# Annotated walk-through: a two-helix interface on adenylyl cyclase-associated protein

The target is adenylyl cyclase-associated protein from Clavicipitaceae, perhaps a single domain of it: MDNNRAMHNLSTIIKRLEAVVSRLEDLSVFDGPILPSTLTDSNSEAIQAFDNFIDSSVKQYLLLSNRLGGLVAVQAAEVFKGFQEQRKFLCITTQTAKPDPATLETLLGPTKDAIVAVTDIQRKNRFDGMYVHLTAVADGIRMLAWVNIHSRPFVFVEESLGSAQFFGNKILKNQKEKDKLEVEWIKSYYQVCQGLASYVKLHFPTGITWNARGGLAEAVMGLP

The binder is a 90-residue minibinder, and the starting design reads: DEDEDEDEDEEDSGYTPKERARRKIPDLKDATRYFNFNRRYAEYLVELLLQSPDPEIRREARELYREILATKKEFERAARRQLRRLRRKL

This is the structural model for those sequences.
Amino acid sequence: MDNNRAMHNLSTIIKRLEAVVSRLEDLSVFDGPILPSTLTDSNSEAIQAFDNFIDSSVKQYLLLSNRLGGLVAVQAAEVFKGFQEQRKFLCITTQTAKPDPATLETLLGPTKDAIVAVTDIQRKNRFDGMYVHLTAVADGIRMLAWVNIHSRPFVFVEESLGSAQFFGNKILKNQKEKDKLEVEWIKSYYQVCQGLASYVKLHFPTGITWNARGGLAEAVMGLP
Amino acid sequence: DEDEDEDEDEEDSGYTPKERARRKIPDLKDATRYFNFNRRYAEYLVELLLQSPDPEIRREARELYREILATKKEFERAARRQLRRLRRKL
């Protein structure tokens, strides 16, 4: 009883926090400094590894989500956007010095928007026949916030997988051998979470590293 | 208001009380992991909001952080009571 109340209270607090974050985005000009397309291109080993991860694990999850269809497919499109936006952010980190907190918040906005979009699909569709699927994905997508963590961010991603598994494993219990597509689908999402954890562990064990020689702070702040 | 439906599965398990308790300890560990992840996510949102130049947003963030801490203590007390109860049945 009391555990369920605490979980409900925490969920309500999160909803209120996300609402305040959305108000901040409305006050902040998301259309601020337009970053040149060259800031999203990089020969970095970490960026190439991230692209390989997207092209394998994330695209497999997207493919299987599209085969399931419905809101699962709609939600998967938002997950894919989230990874694309995180790729852009990672490219920028290879090319710029660490910006001030306000500029950093602006750079992270699109990734945060994708997290919100994924969770909104889950929240707005409580009676959908695949609500458990939507919930597992929404619980895991918060792993994209690893970029704000400087002490073992891969642990945060691993815990996001554990969170997704709370509802995702219910799919396995209730969807025995006759629902192979749903089993393959949830395993593909787990592979996305695990792939990101492995990537972060290998390339960013102590968090994001910026380019101290970067001269692009003027471009981010709108200076020629 | 559908929270009460969760209790129905226990009544029809066909397991002895000791077997039911043994199955619930891993579920409690999973629920604790789930709670702690969501609490850390909430704390990250608070940290983000505390950097806002708007003092009203920072005040709201501090209030919500206090609620997070209170909720954490509530969860930990309830989880500890439940674990002790389950262990007595083993």

Proteins of this family are best known as regulators of the actin cytoskeleton. The site here is formed largely by target helices. One stretch runs from Asp2 through Leu10, Ile14, Leu17 and Val21 to Leu24; beside it lie Asp139, Arg142, Ile149, Phe156, Glu159, Ser163 and Phe166. It is mostly nonpolar, with charged residues around and among the greasy ones.

The binder meets this surface with two helices. In helix 2, Phe35 packs against the target's Ala6, Met7 and Leu10, while Phe37 packs against a patch that includes Phe156 and Ser163. Tyr34 hydrogen-bonds to the target's Asp139, Asn38 to Arg142, and Tyr41 to Glu18. In helix 3, Phe75 packs on the target's Asn3 and Ala6, Thr71 on Ala6 and Leu10, and Glu60 and Glu67 form salt bridges with Arg23 and Arg16.

Every structure and every effect on binding described here is a plausible estimate from a structure prediction model; nothing has been measured. Each trial makes one replacement in the working design, meaning the best design so far, and a replacement is kept only if the prediction improves.

## Trial 1: alanine in place of Asp30

Given alanine in place of Asp30, the model would expect binding that is essentially unaltered, so the working design keeps Asp30. This residue is in helix 2, where it packs on the target's Phe166. Alanine is smaller and uncharged, and it hardly reaches that ring. The likely inference is that neither the acid's charge nor its modest contact matters much here.

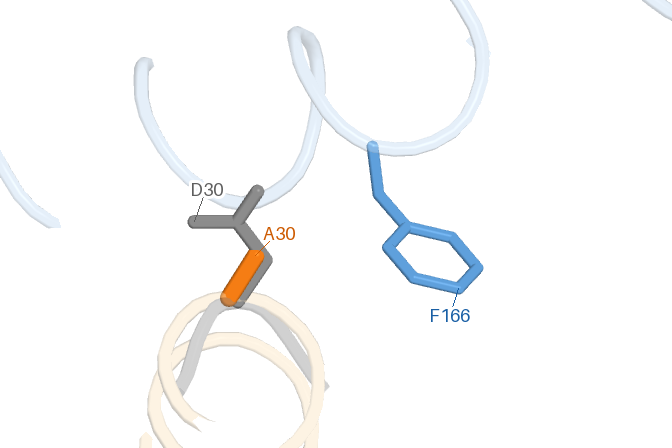
Alanine in place of Asp30 (orange, with the old side chain in gray), near the target's Phe166 in blue. Each close-up shows one of several predicted models, with close polar atoms joined by dashes; some don't hold up in repeat predictions, and the text doesn't count them.

## Trial 2: arginine in place of Gln82

If arginine replaced Gln82, binding of this binder to the target would probably be improved, and the replacement is carried forward. Gln82, near the end of helix 3, hydrogen-bonds to the target's Asn3; Arg82 loses that bond and makes only slight contact. Elsewhere, the backbone of Phe75 gains a hydrogen bond to Asn3, Tyr44 packs on Ala145 and Leu48 on Lys112, while Asp30 loses Phe166. These mixed changes do not clearly explain the predicted gain.

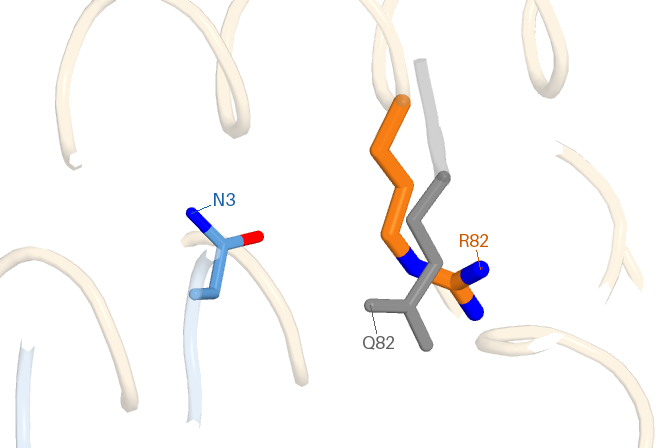
Arginine in place of Gln82, with the target's Asn3.

## Trial 3: methionine in place of Leu48

In the event of methionine in place of Leu48, affinity for the target will probably increase, and Met48 joins the working design. Leu48 in helix 2 packs on the target's Lys112, whereas Met48 packs on Val21. One nonpolar side chain against another is a sensible match, which may contribute to the predicted gain. The surroundings change too: Asp30 regains Phe166 and Tyr44 regains Ile149, but Phe37 gives up Arg142 and Phe156.

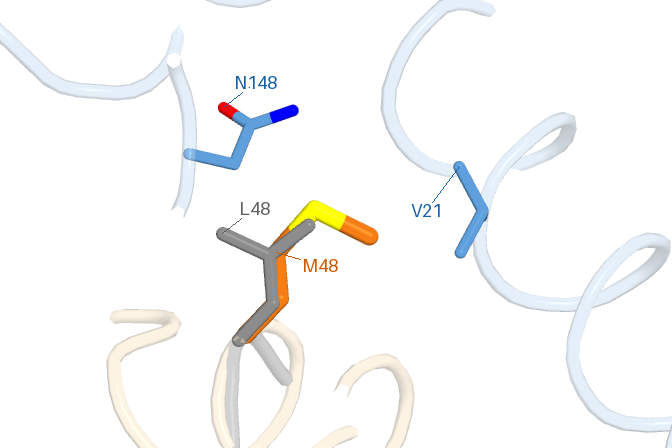
Methionine in place of Leu48, the old binder laid onto the new pose, with the target's Val21 and Asn148.

## Trial 4: lysine in place of Ala79

Given lysine in place of Ala79, the model would expect binding that stays about the same, so Ala79 remains. This helix 3 position only grazes the target's Asn3, and lysine does no more. A long, charged side chain appears to be tolerated here without earning anything.

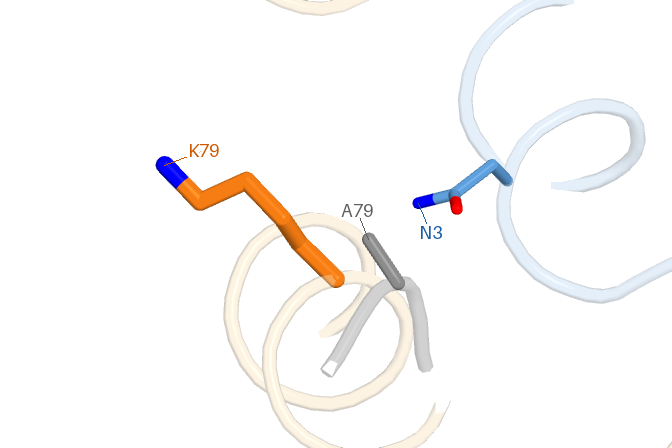
Lysine in place of Ala79, with the target's Asn3.

## Trial 5: proline in place of Ala79

If proline replaced Ala79, binding would probably be severely compromised, and the replacement is dropped. The direct contact with the target's Asn3 is as slight as before, but the whole predicted pose shifts. Asn38 loses Met7, Tyr44 loses Ile149, and the backbone of Phe75 loses its hydrogen bond to Asn3. Proline is a poor fit within a helix, so the probable cause is damage to the binder's own shape.

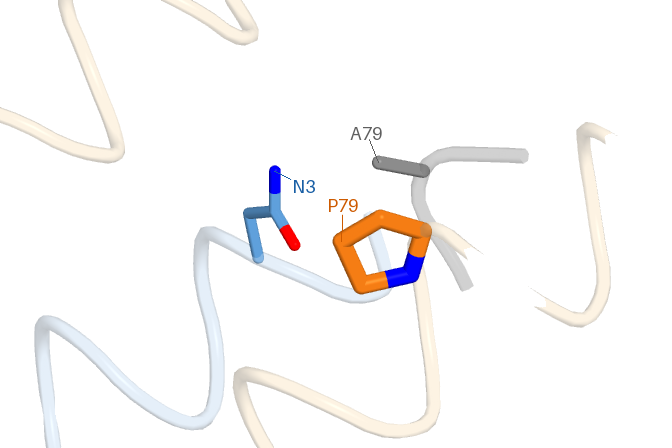
Proline in place of Ala79, with the target's Asn3.

## Trial 6: tryptophan in place of Asp30

In the event of tryptophan in place of Asp30, affinity for the target will probably decrease, and Asp30 stays. The packing on the target's Phe166 disappears, leaving only a light touch on Gln165. Since alanine at this position is predicted to be harmless, losing the acid is an unlikely cause; tryptophan's bulk is the better suspect.

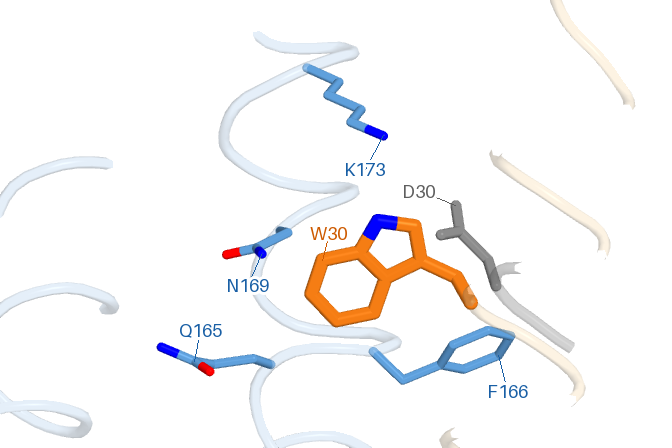
Tryptophan in place of Asp30, with the target's Gln165, Phe166, Asn169 and Lys173.

## Trial 7: histidine in place of Tyr44

Given histidine in place of Tyr44, the model would expect binding that is improved, and His44 enters the working design. Tyr44, in helix 2, packs on the target's Ile149. His44 keeps that contact and adds Phe156. Histidine is a smaller aromatic residue, and the extra contact with another ring plausibly accounts for some of the predicted gain.

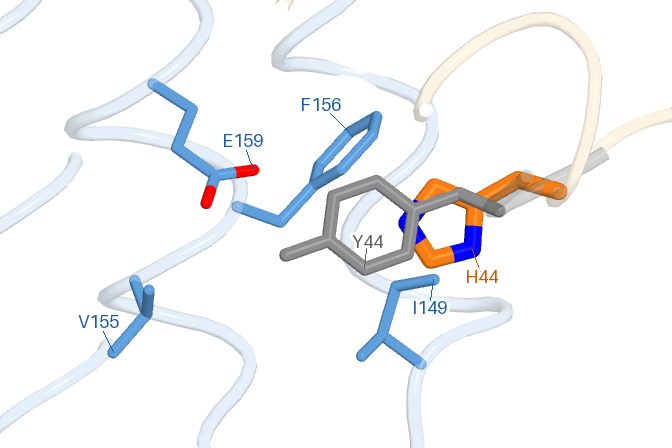
Histidine in place of Tyr44, with the target's Ile149, Val155, Phe156 and Glu159.

## Trial 8: glutamine in place of Asn38

If glutamine replaced Asn38, binding would probably be left much as it was, so Asn38 is retained. In helix 2, Asn38 packs on the target's Met7, Leu10 and Ile14 and hydrogen-bonds to Arg142. Gln38 gives up Ile14 but keeps the rest. The two side chains carry the same amide group, which likely explains why the slightly longer one serves equally well.

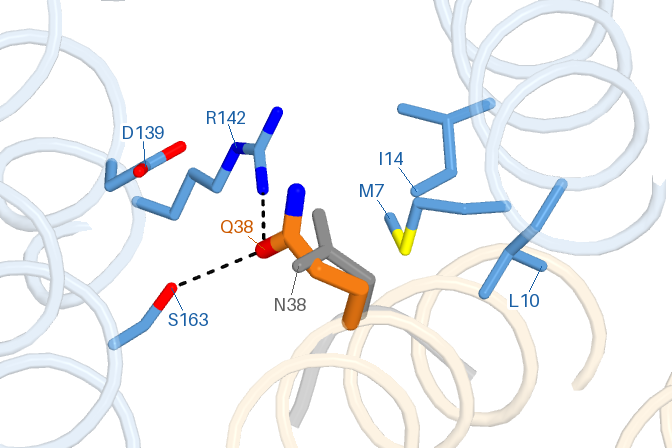
Glutamine in place of Asn38, with the target's Met7, Leu10, Ile14, Asp139, Arg142 and Ser163.

## Trial 9: isoleucine in place of Phe75

In the event of isoleucine in place of Phe75, affinity for the target will probably fall sharply, and Phe75 stays. In helix 3, Phe75 packs on the target's Asn3 and Ala6. With Ile75 the model no longer settles on a trustworthy arrangement, so there are no new contacts to interpret. Isoleucine is nonpolar as well, which suggests that greasiness alone cannot replace the aromatic ring.

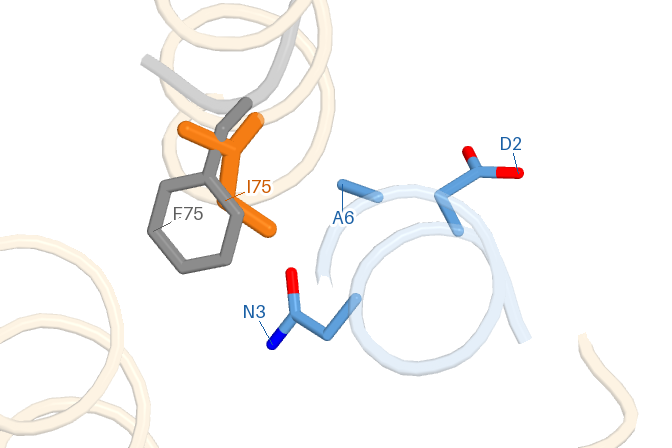
Isoleucine in place of Phe75, with the target's Asp2, Asn3 and Ala6.

## Trial 10: methionine in place of Ala31

Given methionine in place of Ala31, the model would expect binding that is greatly improved, and Met31 is carried forward. Ala31, in helix 2, only brushes the target's Phe166. Met31 packs on Asn3 instead, although Asn38 loses its contact with Met7. The longer side chain probably helps by filling space that alanine leaves unused.

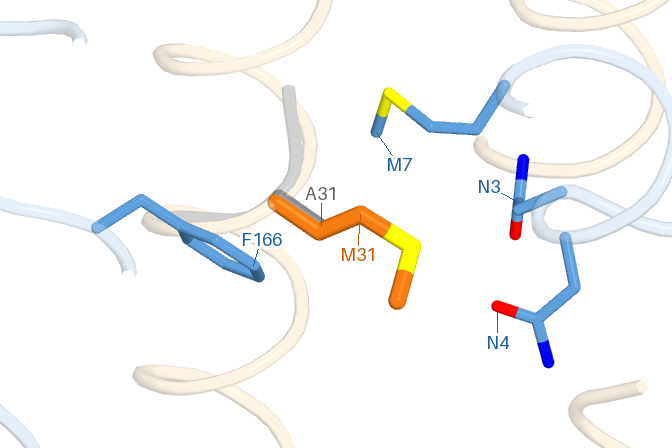
Methionine in place of Ala31, with the target's Asn3, Asn4, Met7 and Phe166.

## Trial 11: aspartate in place of Arg77

If aspartate replaced Arg77, binding would probably be badly compromised, so Arg77 is kept. Neither side chain of this helix 3 position has a lasting contact with the target. The replacement reverses the charge, but the contacts do not show why that should cost so much.

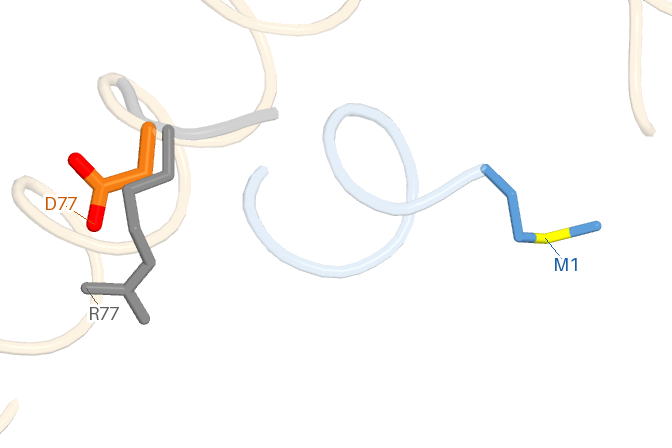
Aspartate in place of Arg77, with the target's Met1.

## Trial 12: tryptophan in place of Ala79

In the event of tryptophan in place of Ala79, affinity for the target will probably decrease, and Ala79 remains. Like alanine, Trp79 only skims the target's Asn3. Its large ring system therefore brings no new packing, and its bulk may be awkward here, where the slimmer lysine is predicted to be tolerated.

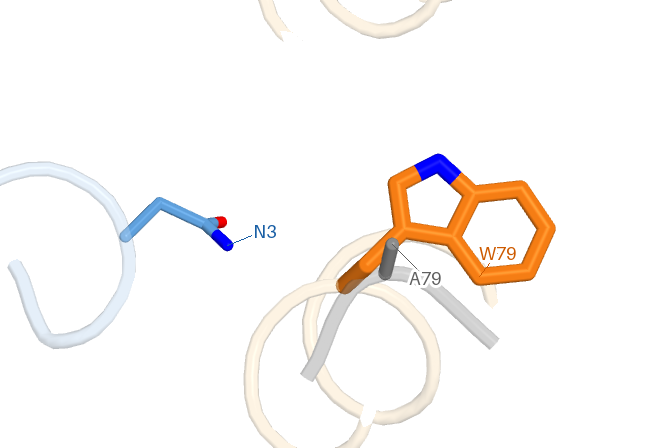
Tryptophan in place of Ala79, with the target's Asn3.

## Trial 13: alanine in place of Phe37

Given alanine in place of Phe37, the model would expect binding that is much diminished, so Phe37 stays. This helix 2 ring packs on the target's Glu159, Gly162 and Ser163; Ala37 scarcely reaches Glu159 and Ser163. Asp27 gains a salt bridge with the target's Lys173 and Phe75 gains packing on Met7, yet neither offsets the predicted loss. Missing aromatic bulk is the likely reason.

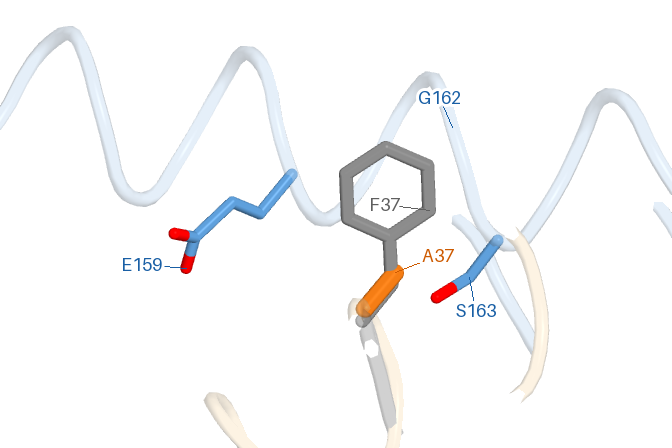
Alanine in place of Phe37, with the target's Glu159, Gly162 and Ser163.

## Trial 14: asparagine in place of Ala42

If asparagine replaced Ala42, binding would probably be strongly compromised, and the replacement is dropped. Ala42, in helix 2, packs on the target's Ile14. The Asn42 side chain keeps that contact, adds Leu17 and hydrogen-bonds to the backbone of Leu10. Meanwhile, Asn38 and Tyr41 lose their packing on Ile14, and Arg40 its packing on Glu159. A larger, polar group probably sits poorly in this greasy spot.

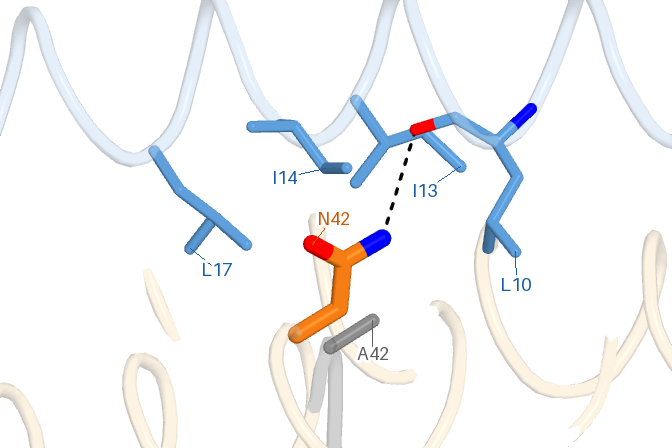
Asparagine in place of Ala42, with the target's Leu10, Ile13, Ile14 and Leu17.

## Trial 15: tryptophan in place of Phe35

In the event of tryptophan in place of Phe35, affinity for the target will probably drop steeply, so Phe35 is kept. Phe35 packs on the target's Ala6, Met7 and Leu10. Trp35 retains Met7 and Leu10 and exchanges its packing on Ala6 for a hydrogen bond to that residue's backbone, while Asp30 loses Phe166. The larger ring system may simply be too big for the space.

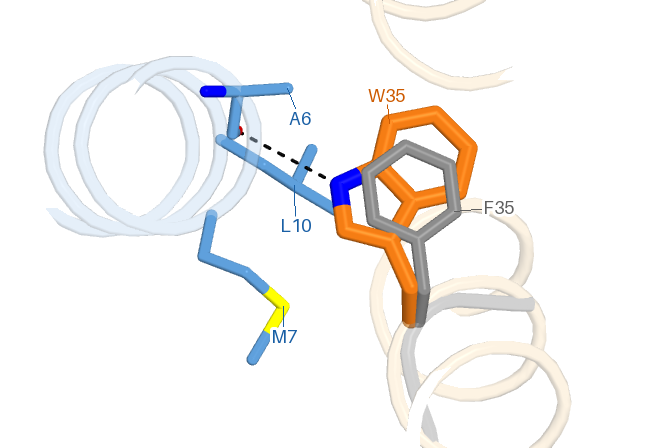
Tryptophan in place of Phe35, with the target's Ala6, Met7 and Leu10.

## Trial 16: asparagine in place of Thr71

Given asparagine in place of Thr71, the model would expect binding that is much diminished, and Thr71 stays. In helix 3, Thr71 packs on the target's Ala6 and Leu10. Asn71 loses Leu10, though its side chain gains hydrogen bonds to Asn9 and to the backbone of Ala6. The binder's Asp5 also comes near the target's Asp2, placing like charges together. Asparagine's greater polarity probably suits the nonpolar neighbors less well.

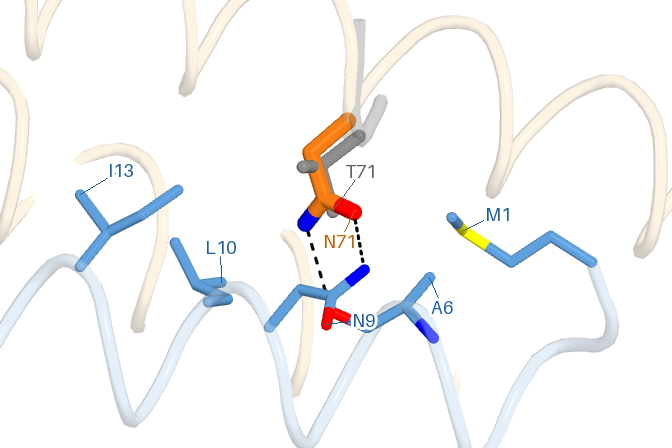
Asparagine in place of Thr71, with the target's Met1, Ala6, Asn9, Leu10 and Ile13.

## Trial 17: histidine in place of Phe75

If histidine replaced Phe75, binding would probably be heavily compromised, so Phe75 remains. His75 loses the backbone hydrogen bond to the target's Asn3 and has only faint contact with Asn3 and Ala6. Met31 moves from Asn3 to Phe166, Asn38 packs on Met7, and the backbone of Ala79 bonds to Asn3. Histidine is aromatic but smaller and more polar, so this position seems to need a ring that is also large and greasy.

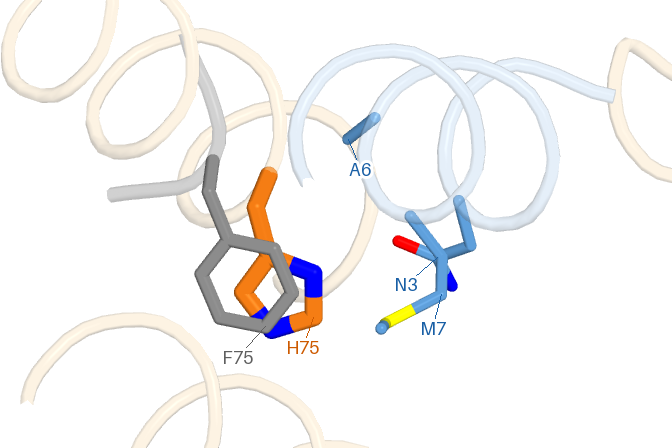
Histidine in place of Phe75, with the target's Asn3, Ala6 and Met7.

## The final design

The best design overall is the working design after Trial 10, carrying Met31, His44, Met48 and Arg82: DEDEDEDEDEEDSGYTPKERARRKIPDLKDMTRYFNFNRRYAEHLVEMLLQSPDPEIRREARELYREILATKKEFERAARRRLRRLRRKL

Its predicted binding is far better than that of the starting design, and the model is confident of the interface.

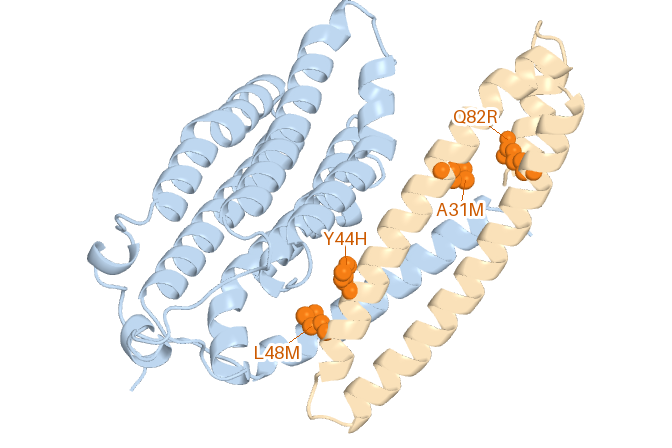
The whole final complex, with the target in pale blue, the binder in pale orange, and the side chains that differ from the start as orange spheres.

## What this target wants from a binder

The predictions favor two helices that set nonpolar side chains against the target's greasy surface. Phenylalanine is favored at 35, 37 and 75. Tryptophan looks too large at 35, alanine too small at 37, and neither isoleucine nor histidine replaces the ring at 75. Methionine is favored at 31 and 48, and histidine over tyrosine at 44.

Small residues matter as well. Ala42 and Thr71 lie against nonpolar target residues, and asparagine is predicted to be costly at both. Along with Trp35, these cases teach a shared lesson: a new hydrogen bond need not repay a poorer fit.

Polar positions differ in how much they demand. At 38, asparagine and glutamine appear interchangeable, both keeping the bond to the target's Arg142. At 30, aspartate and alanine are predicted to do equally well, but tryptophan is not. At 79, alanine or lysine is acceptable, while tryptophan and especially proline are best avoided. Arginine is favored at 77 and 82, for reasons the contacts leave open.

Tyr34, Tyr41, Glu60 and Glu67 make polar contacts with the target's Asp139, Glu18, Arg23 and Arg16. No trial changes them, so their importance is inferred from the modelled contacts alone. Keeping them is the cautious choice.